# Side-chain swaps in a minibinder against DNA polymerase V

The target is DNA polymerase V from Prosthecochloris sp. ZM, possibly a single domain of it.

Target sequence: MSIQNIPSQSEAAEREEKAGKLLAEAIQLLSQQNRITPTEASIAKGETCQTFDIIEVPLYIHTVAAGLPADSTGNVEESFDLPRHMVCHPSDTYAVRACGDSMIGAGIEEDDILIVDKALEPQSNNIVIASINGEQTVKRLIVQEESIYLAPENHKYPITEITEEMDFRTLGVVTWVIRRTG

Starting binder sequence: SALLKAGYTHREALRLLTIRGDIRFYRNVERDLPYVIKDPDERELARRRIRRIIRGYEAEAARIREAFRARQ

Computed backbone of the complex, before any changes:
């Protein structure tokens, strides 16, 4: 039977909710198939889901960078109850685990938890999560008159100039570094 | 950066570059939907949502470029 319906406002809202859930599920499955990174999946799922009761922000800990196996550092997904003053934009905040030593001069060490806010507009001298050609990295953003750089906070590593050939995205501003010492 | 050399602000240039990458990401998700959604009707719902997200990014980029042109 072929029936043409103009959906009511309630029916249109239900279709949009279903479309959002389908997209969120697809993104999760693509991540499991290694077609997108876990970090990209977490960020994109935030754009496809809505919630109105965010007093506690469950933060998932993901290994950073496409170059690490999903299970090499313990693929631990944890939820934290963070103080409200640490989370200015709950629906735009996520956590990642730092990997490597390129940012030790900024006080970021391997296995530190970085709280990232993607609603903040990145500015020069911010520490950002960025993607370059599908690889996620944590660096200091330096914006000069005609050039954009991603700078490590470690003399052993080179500064990277962002060029037009690169697939560059900012994925949020690092606002907190959390380190377990005990 | 060509955007900074053209006279875009730091904020505008960073945002335009990120929008370009975000659009590419969602185009890749759309391309790969058949691997993860087998029902054609459900796949079409997800595709329409992706296209709306992409159009939102395109509209934002257009507003940035229009504001730049207006002050030239």

Every structure here is predicted, and every change in binding is a computational model's judgment of that structure, not a measurement.

## Candidate 1: L4→V / R11→P

Binder L4, in helix 1, lies against target E145, E146, S147 and I148, while binder R11, in helix 2, forms a salt bridge with target E121. Predicted binding is about the same after the swaps, and the starting sequence remains the working design.

The shorter V4 reaches only target E146, and P11 touches target E121 without a charge to pair with it. Binder H10 gains a hydrogen bond to the backbone of target E145. Either the lost contacts matter little or this bond offsets them.

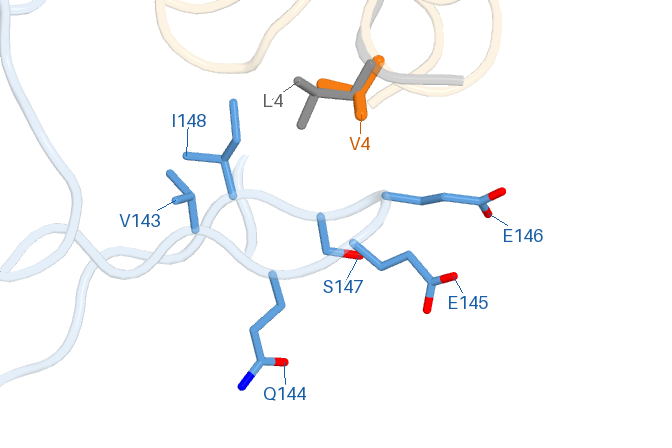
Binder L4→V beside target V143 through I148, with the old side chain gray, the new one orange and target residues blue. Throughout, dashed lines are the polar contacts of just the one model drawn; the discussion ignores those that don't recur across predictions.

## Candidate 2: D22→W / Y35→L / V36→M

In binder helix 2, D22 pairs with target R169, Y35 rests on target R35, and V36 sits against target A26, L29 and L30. The candidate underperforms in silico and is set aside.

The model cannot place this binder reliably, so there are no new contacts to read. Losing the salt bridge or crowding the target helix with methionine could be responsible, but the swaps cannot be separated.

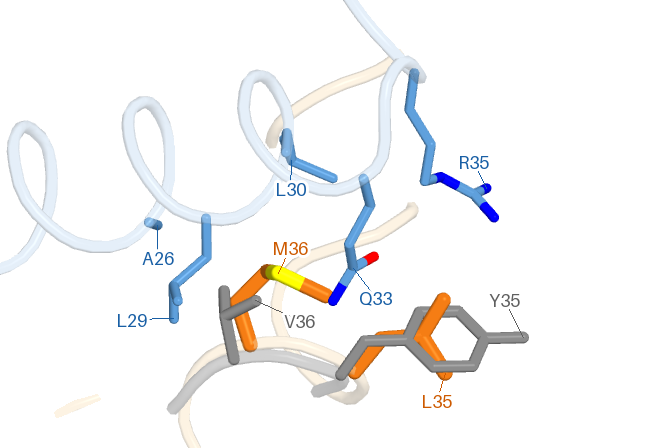
Binder V36→M and Y35→L near target A26, L29, L30, Q33 and R35.

## Candidate 3: F25→W / A46→V

Binder F25, in helix 2, contacts target I36, E40, A44 and R169. Binder A46, in helix 3, only grazes target L22 and L23. The pair is predicted to strengthen binding, and both swaps enter the working design.

W25 keeps the old contacts, reaches target I27 and hydrogen-bonds to target E40, which a phenylalanine ring, lacking the indole NH, cannot do. V46 settles against both target leucines. Each larger side chain plausibly fills spare room, though their separate contributions are unknown.

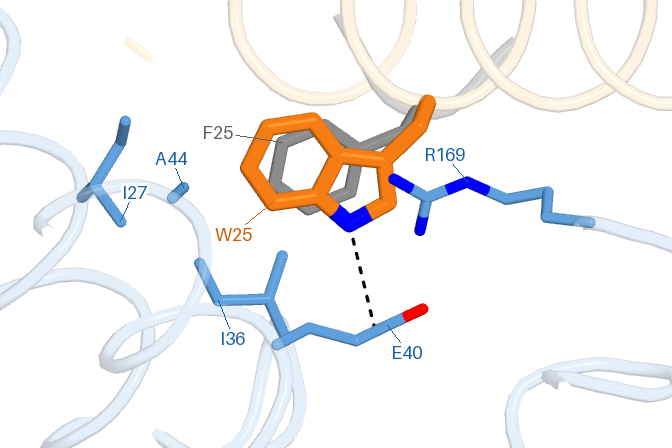
Binder F25→W among target I27, I36, E40, A44 and R169.

## Candidate 4: K5→F / E42→Y

Binder K5, in helix 1, touches target E146, and binder E42, in helix 3, makes a salt bridge with target K18 while touching target L22. The calculation disfavors these swaps, so neither is kept.

F5 still meets target E146. Y42 lies against target K18 and L22 and hydrogen-bonds to the lysine. Trading a charge pair for a neutral hydrogen bond may be the cost, as may removing a positive charge beside an acidic target loop.

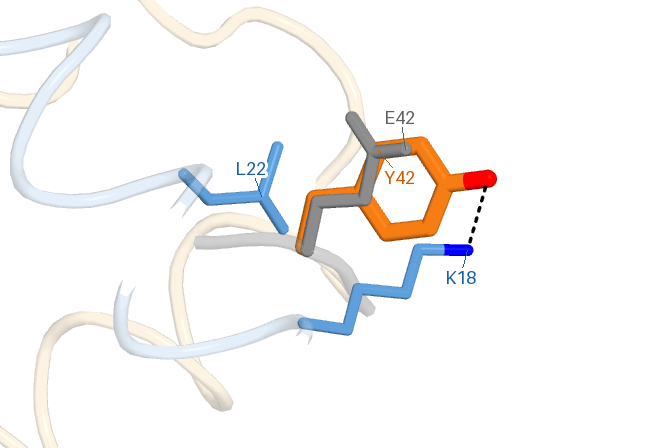
Binder E42→Y next to target K18 and L22.

## Candidate 5: H10→L / D32→K / Y35→E / V36→E

Along binder helix 2, H10 touches target V143 and hydrogen-bonds to the target backbone at Q144. Binder D32 contacts target L30 and R35, Y35 contacts target Q33 and R35, and V36 covers target A26, L29 and L30. This is a poorer predicted binder, and the working design stands.

L10 meets target Q123, V143 and I148, and E35 forms a salt bridge with target R35. However, K32 puts a positive charge near that arginine, and E36 retains only target L30. Repulsion and a carboxylate on a nonpolar patch probably outweigh the gains.

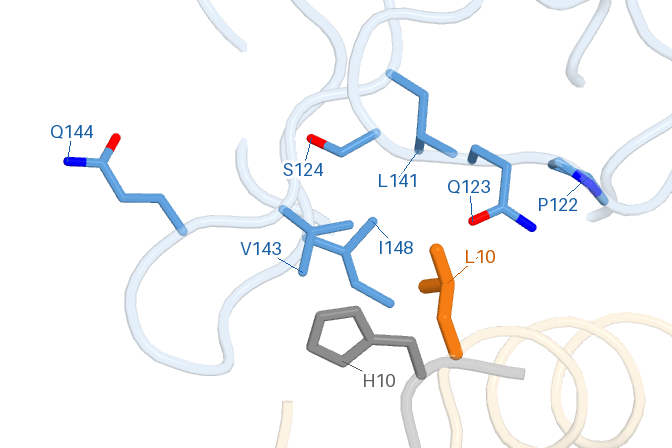
Binder H10→L with nearby target residues including Q123, V143, Q144 and I148.

## Candidate 6: L4→V / R24→P

Binder L4 lies along target E145 through I148, and binder R24, in helix 2, forms a salt bridge with target D167. Together the swaps are predicted to impair binding and are dropped.

V4 again reaches only target E146, and P24 has no lasting contact with the target. Since L4→V is tolerated in candidate 1, suspicion falls on the proline, which removes a charge pair and may distort the middle of the helix.

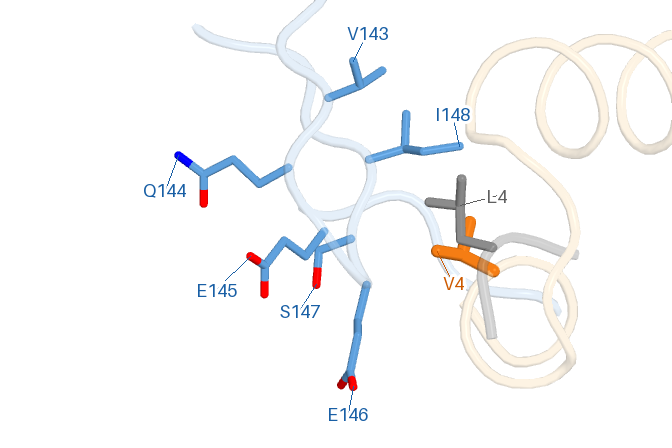
Binder L4→V alongside the target stretch from V143 to I148.

## Candidate 7: H10→L / L33→I / Y35→Q / V36→L

In binder helix 2, H10 contacts target V143 and Q144, L33 brushes target A26, Y35 meets target Q33 and R35, and V36 rests on target A26, L29 and L30. The candidate underperforms the working design in silico and is not carried forward.

No dependable bound arrangement emerges, so contacts cannot explain the result. Candidates 2 and 5 also replace binder Y35 and put a larger residue at position 36, which suggests that at least one of those changes is unwelcome.

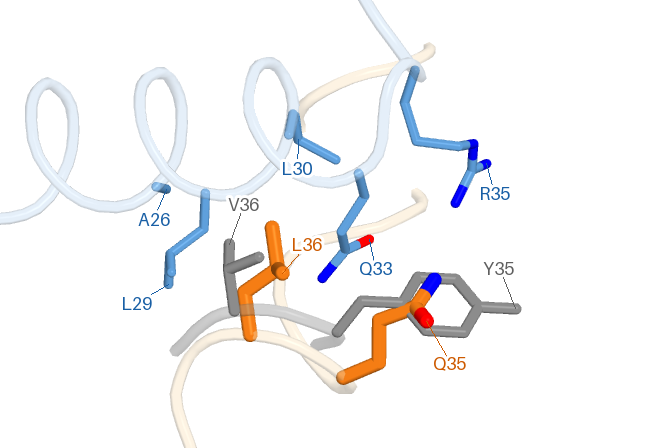
Binder V36→L and Y35→Q facing target A26, L29, L30, Q33 and R35.

## Candidate 8: L4→F / R11→K / T18→S / V29→E

Binder L4 touches target E145 through I148. In binder helix 2, R11 pairs with target E121, T18 touches target R169 and hydrogen-bonds to target T170, and V29 skims target L23, I27 and L30. The combination outperforms the working design in silico, and all four swaps are adopted.

F4 lies against target E146, S147 and I148. K11 preserves the salt bridge, and the S18 hydroxyl keeps the hydrogen bonding to target T170. E29 adds a salt bridge with target R35, a plausible source of the gain, although no swap is tested alone.

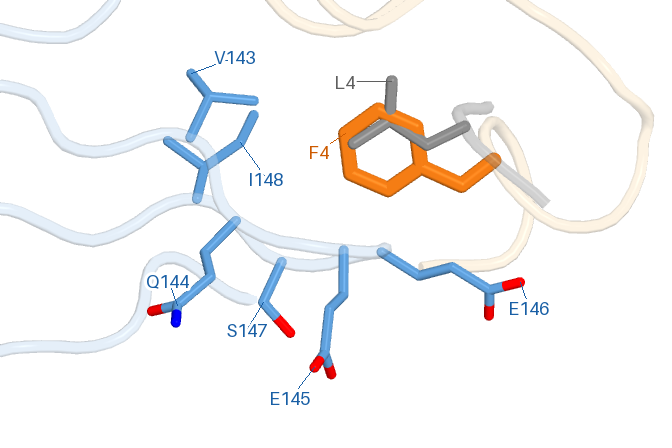
Binder L4→F against target V143 through I148.

## Candidate 9: L17→I / R20→M / L45→T / R49→Y

In binder helix 2, L17 lightly touches target I148, E164 and F168, and R20 hydrogen-bonds to the target backbone at E164 and M166. In helix 3, L45 meets target K18, while R49 pairs with target E16 and lies across target A19, G20 and L23. These swaps are predicted to weaken binding, and none is retained.

I17 sits more firmly on target E164 and F168, and T45 meets target A19. M20 loses steady contact, while Y49 covers the arginine's old surface without its salt bridge or hydrogen bond. The polar interactions of the two arginines are probably worth more than the new packing.

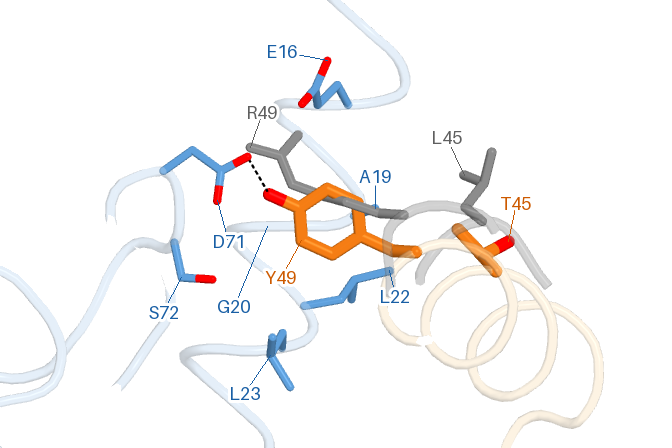
Binder R49→Y and L45→T near target residues including E16, A19, G20 and L23.

## Candidate 10: D32→A

Binder D32, late in helix 2, now touches only target L30. The calculation finds essentially no difference with alanine, and the working design keeps aspartate.

A32 makes the same contact, although binder I37 loses touch with target A26. The carboxylate appears dispensable here, perhaps because binder E29 already pairs with target R35.

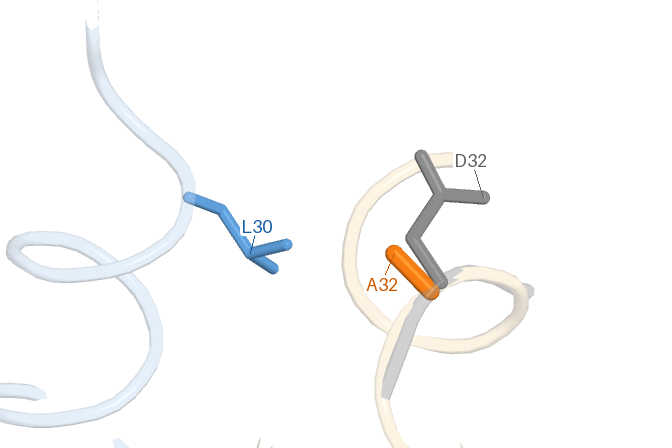
Binder D32→A beside target L30.

## Candidate 11: L14→R / E42→D

Binder L14, in helix 2, nestles among target P122, L141, I148, F168 and T170. Binder E42 touches target L22 and pairs with target K18. The result is a far poorer predicted binder and is discarded.

The model finds no trustworthy placement for it. A long, charged arginine in a largely hydrophobic pocket is the likeliest cause, though the shorter D42 may also struggle to reach target K18.

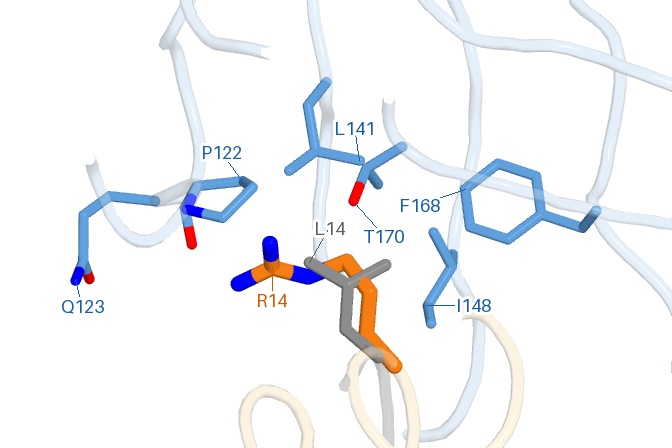
Binder L14→R, overlaid on the working design's pose, among target P122, Q123, L141, I148, F168 and T170.

## Candidate 12: H10→A

Binder H10, early in helix 2, leans on target V143. Alanine is favored by the calculation and joins the working design.

A10 only skirts target V143, Q144, E145 and I148. Elsewhere, binder L17 gains contact with target E164, and binder E29 meets target I27 but loses its salt bridge to target R35, so that bridge seems inessential. These contacts do not clearly explain the gain. Removing bulk may let the helix seat more comfortably, which leucine in candidates 5 and 7 would not have offered.

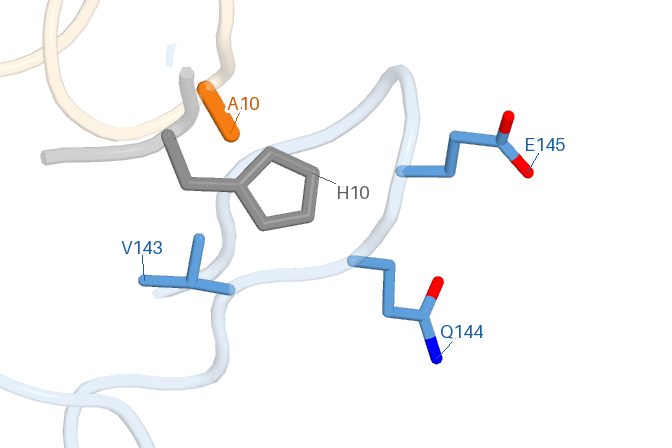
Binder H10→A near target V143, Q144 and E145.

## Candidate 13: D22→P

Binder D22, midway along helix 2, forms a salt bridge with target R169. This single swap is predicted to impair binding severely, and D22 stays.

The modelled complex is too uncertain to yield contacts. Proline removes both the negative charge and a backbone NH that the helix needs for hydrogen bonding, so either loss could contribute. Candidate 2, which also replaces D22, likewise cannot be placed.

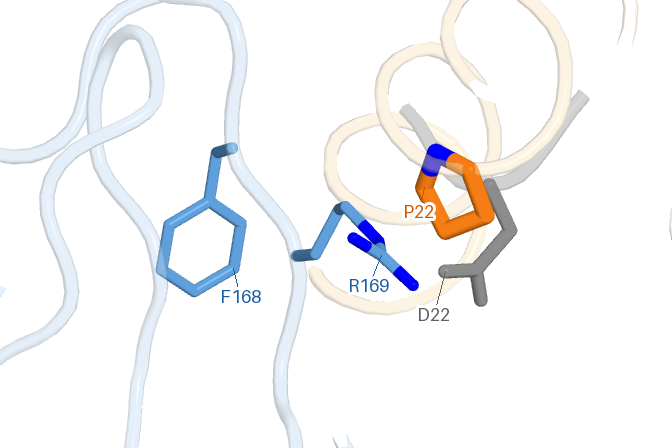
Binder D22→P, superimposed on the working design's pose, beside target F168 and R169.

## Candidate 14: N28→Q

Binder N28, in helix 2, has no persistent contact with the target. The candidate performs about equally in silico, leaving the working design unchanged.

Q28 finds no steady partner either. Lengthening an amide that does not engage the target presumably changes little.

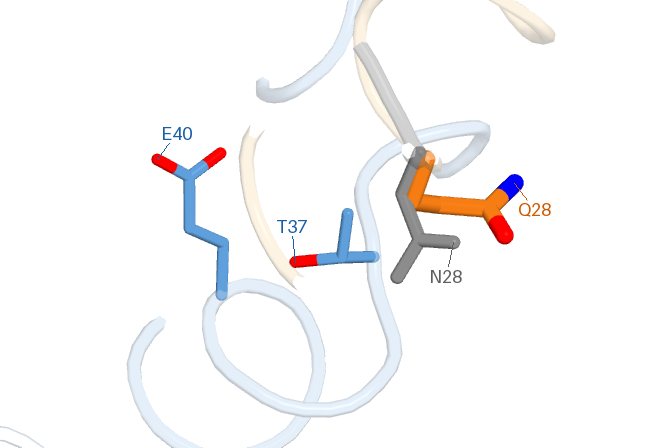
Binder N28→Q with target T37 and E40.

## Candidate 15: K5→A / V36→A / F68→M

Binder V36 rests on target A26, L29 and L30, while binder K5, in helix 1, and F68, in helix 3, have no stable target partners in the working design. The swaps are predicted to improve binding, and all three are kept.

A36 holds the same target residues as valine, while A5 and M68 stay clear of the target. Binder L3 gains contact with target E164, and S18 with target F168, though other contacts lapse, including binder F4 with target I148. A close fit at position 36 would agree with the poorer results of candidates carrying larger residues there, but the other swaps may act indirectly.

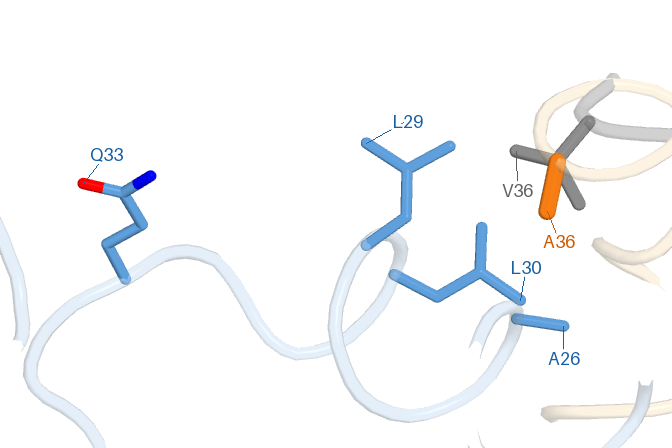
Binder V36→A facing target A26, L29, L30 and Q33.

## The final design

Candidate 15 is the best design overall and a far better predicted binder than the start, with a confidently modelled interface. It carries L4→F / K5→A / H10→A / R11→K / T18→S / F25→W / V29→E / V36→A / A46→V / F68→M.

Final binder sequence: SALFAAGYTAKEALRLLSIRGDIRWYRNEERDLPYAIKDPDERELVRRRIRRIIRGYEAEAARIREAMRARQ

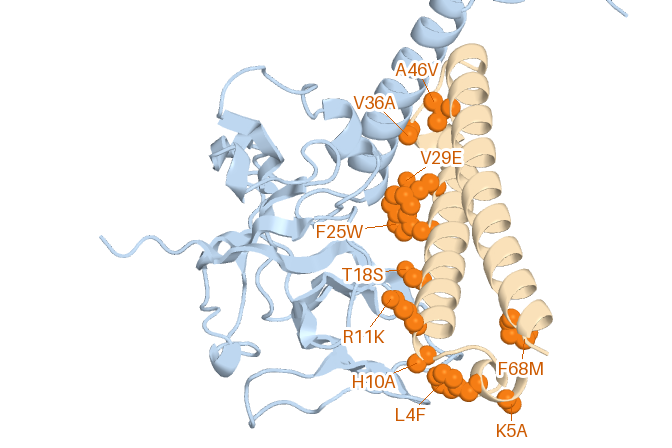
The whole final complex, with the target pale blue, the binder pale orange and side chains that differ from the start as orange spheres.

## What this target wants from a binder

The predictions favor nonpolar side chains sized to their sites. Binder L14 fills the pocket at target L141, I148 and F168, W25 lies against target I27 and R169, and V46 covers target L22 and L23. Small residues appear to suit binder positions 10 and 36, although only H10→A shows a benefit on its own.

Around these, the favored designs keep polar partners: an acid at binder 22 for target R169, a small hydroxyl residue at 18 for target T170, and arginines at 20, 24 and 49 for the target's E164 and M166 backbone, D167 and E16, respectively. Binder positions 11, 28 and 32 appear more forgiving.

The calculation disfavors proline in the middle of binder helix 2, most clearly at 22. On the less certain evidence of combined swaps, it also disfavors a charge at binder 14, larger or charged residues at 36 alongside replacement of Y35, and the loss of binder R20, E42 or R49.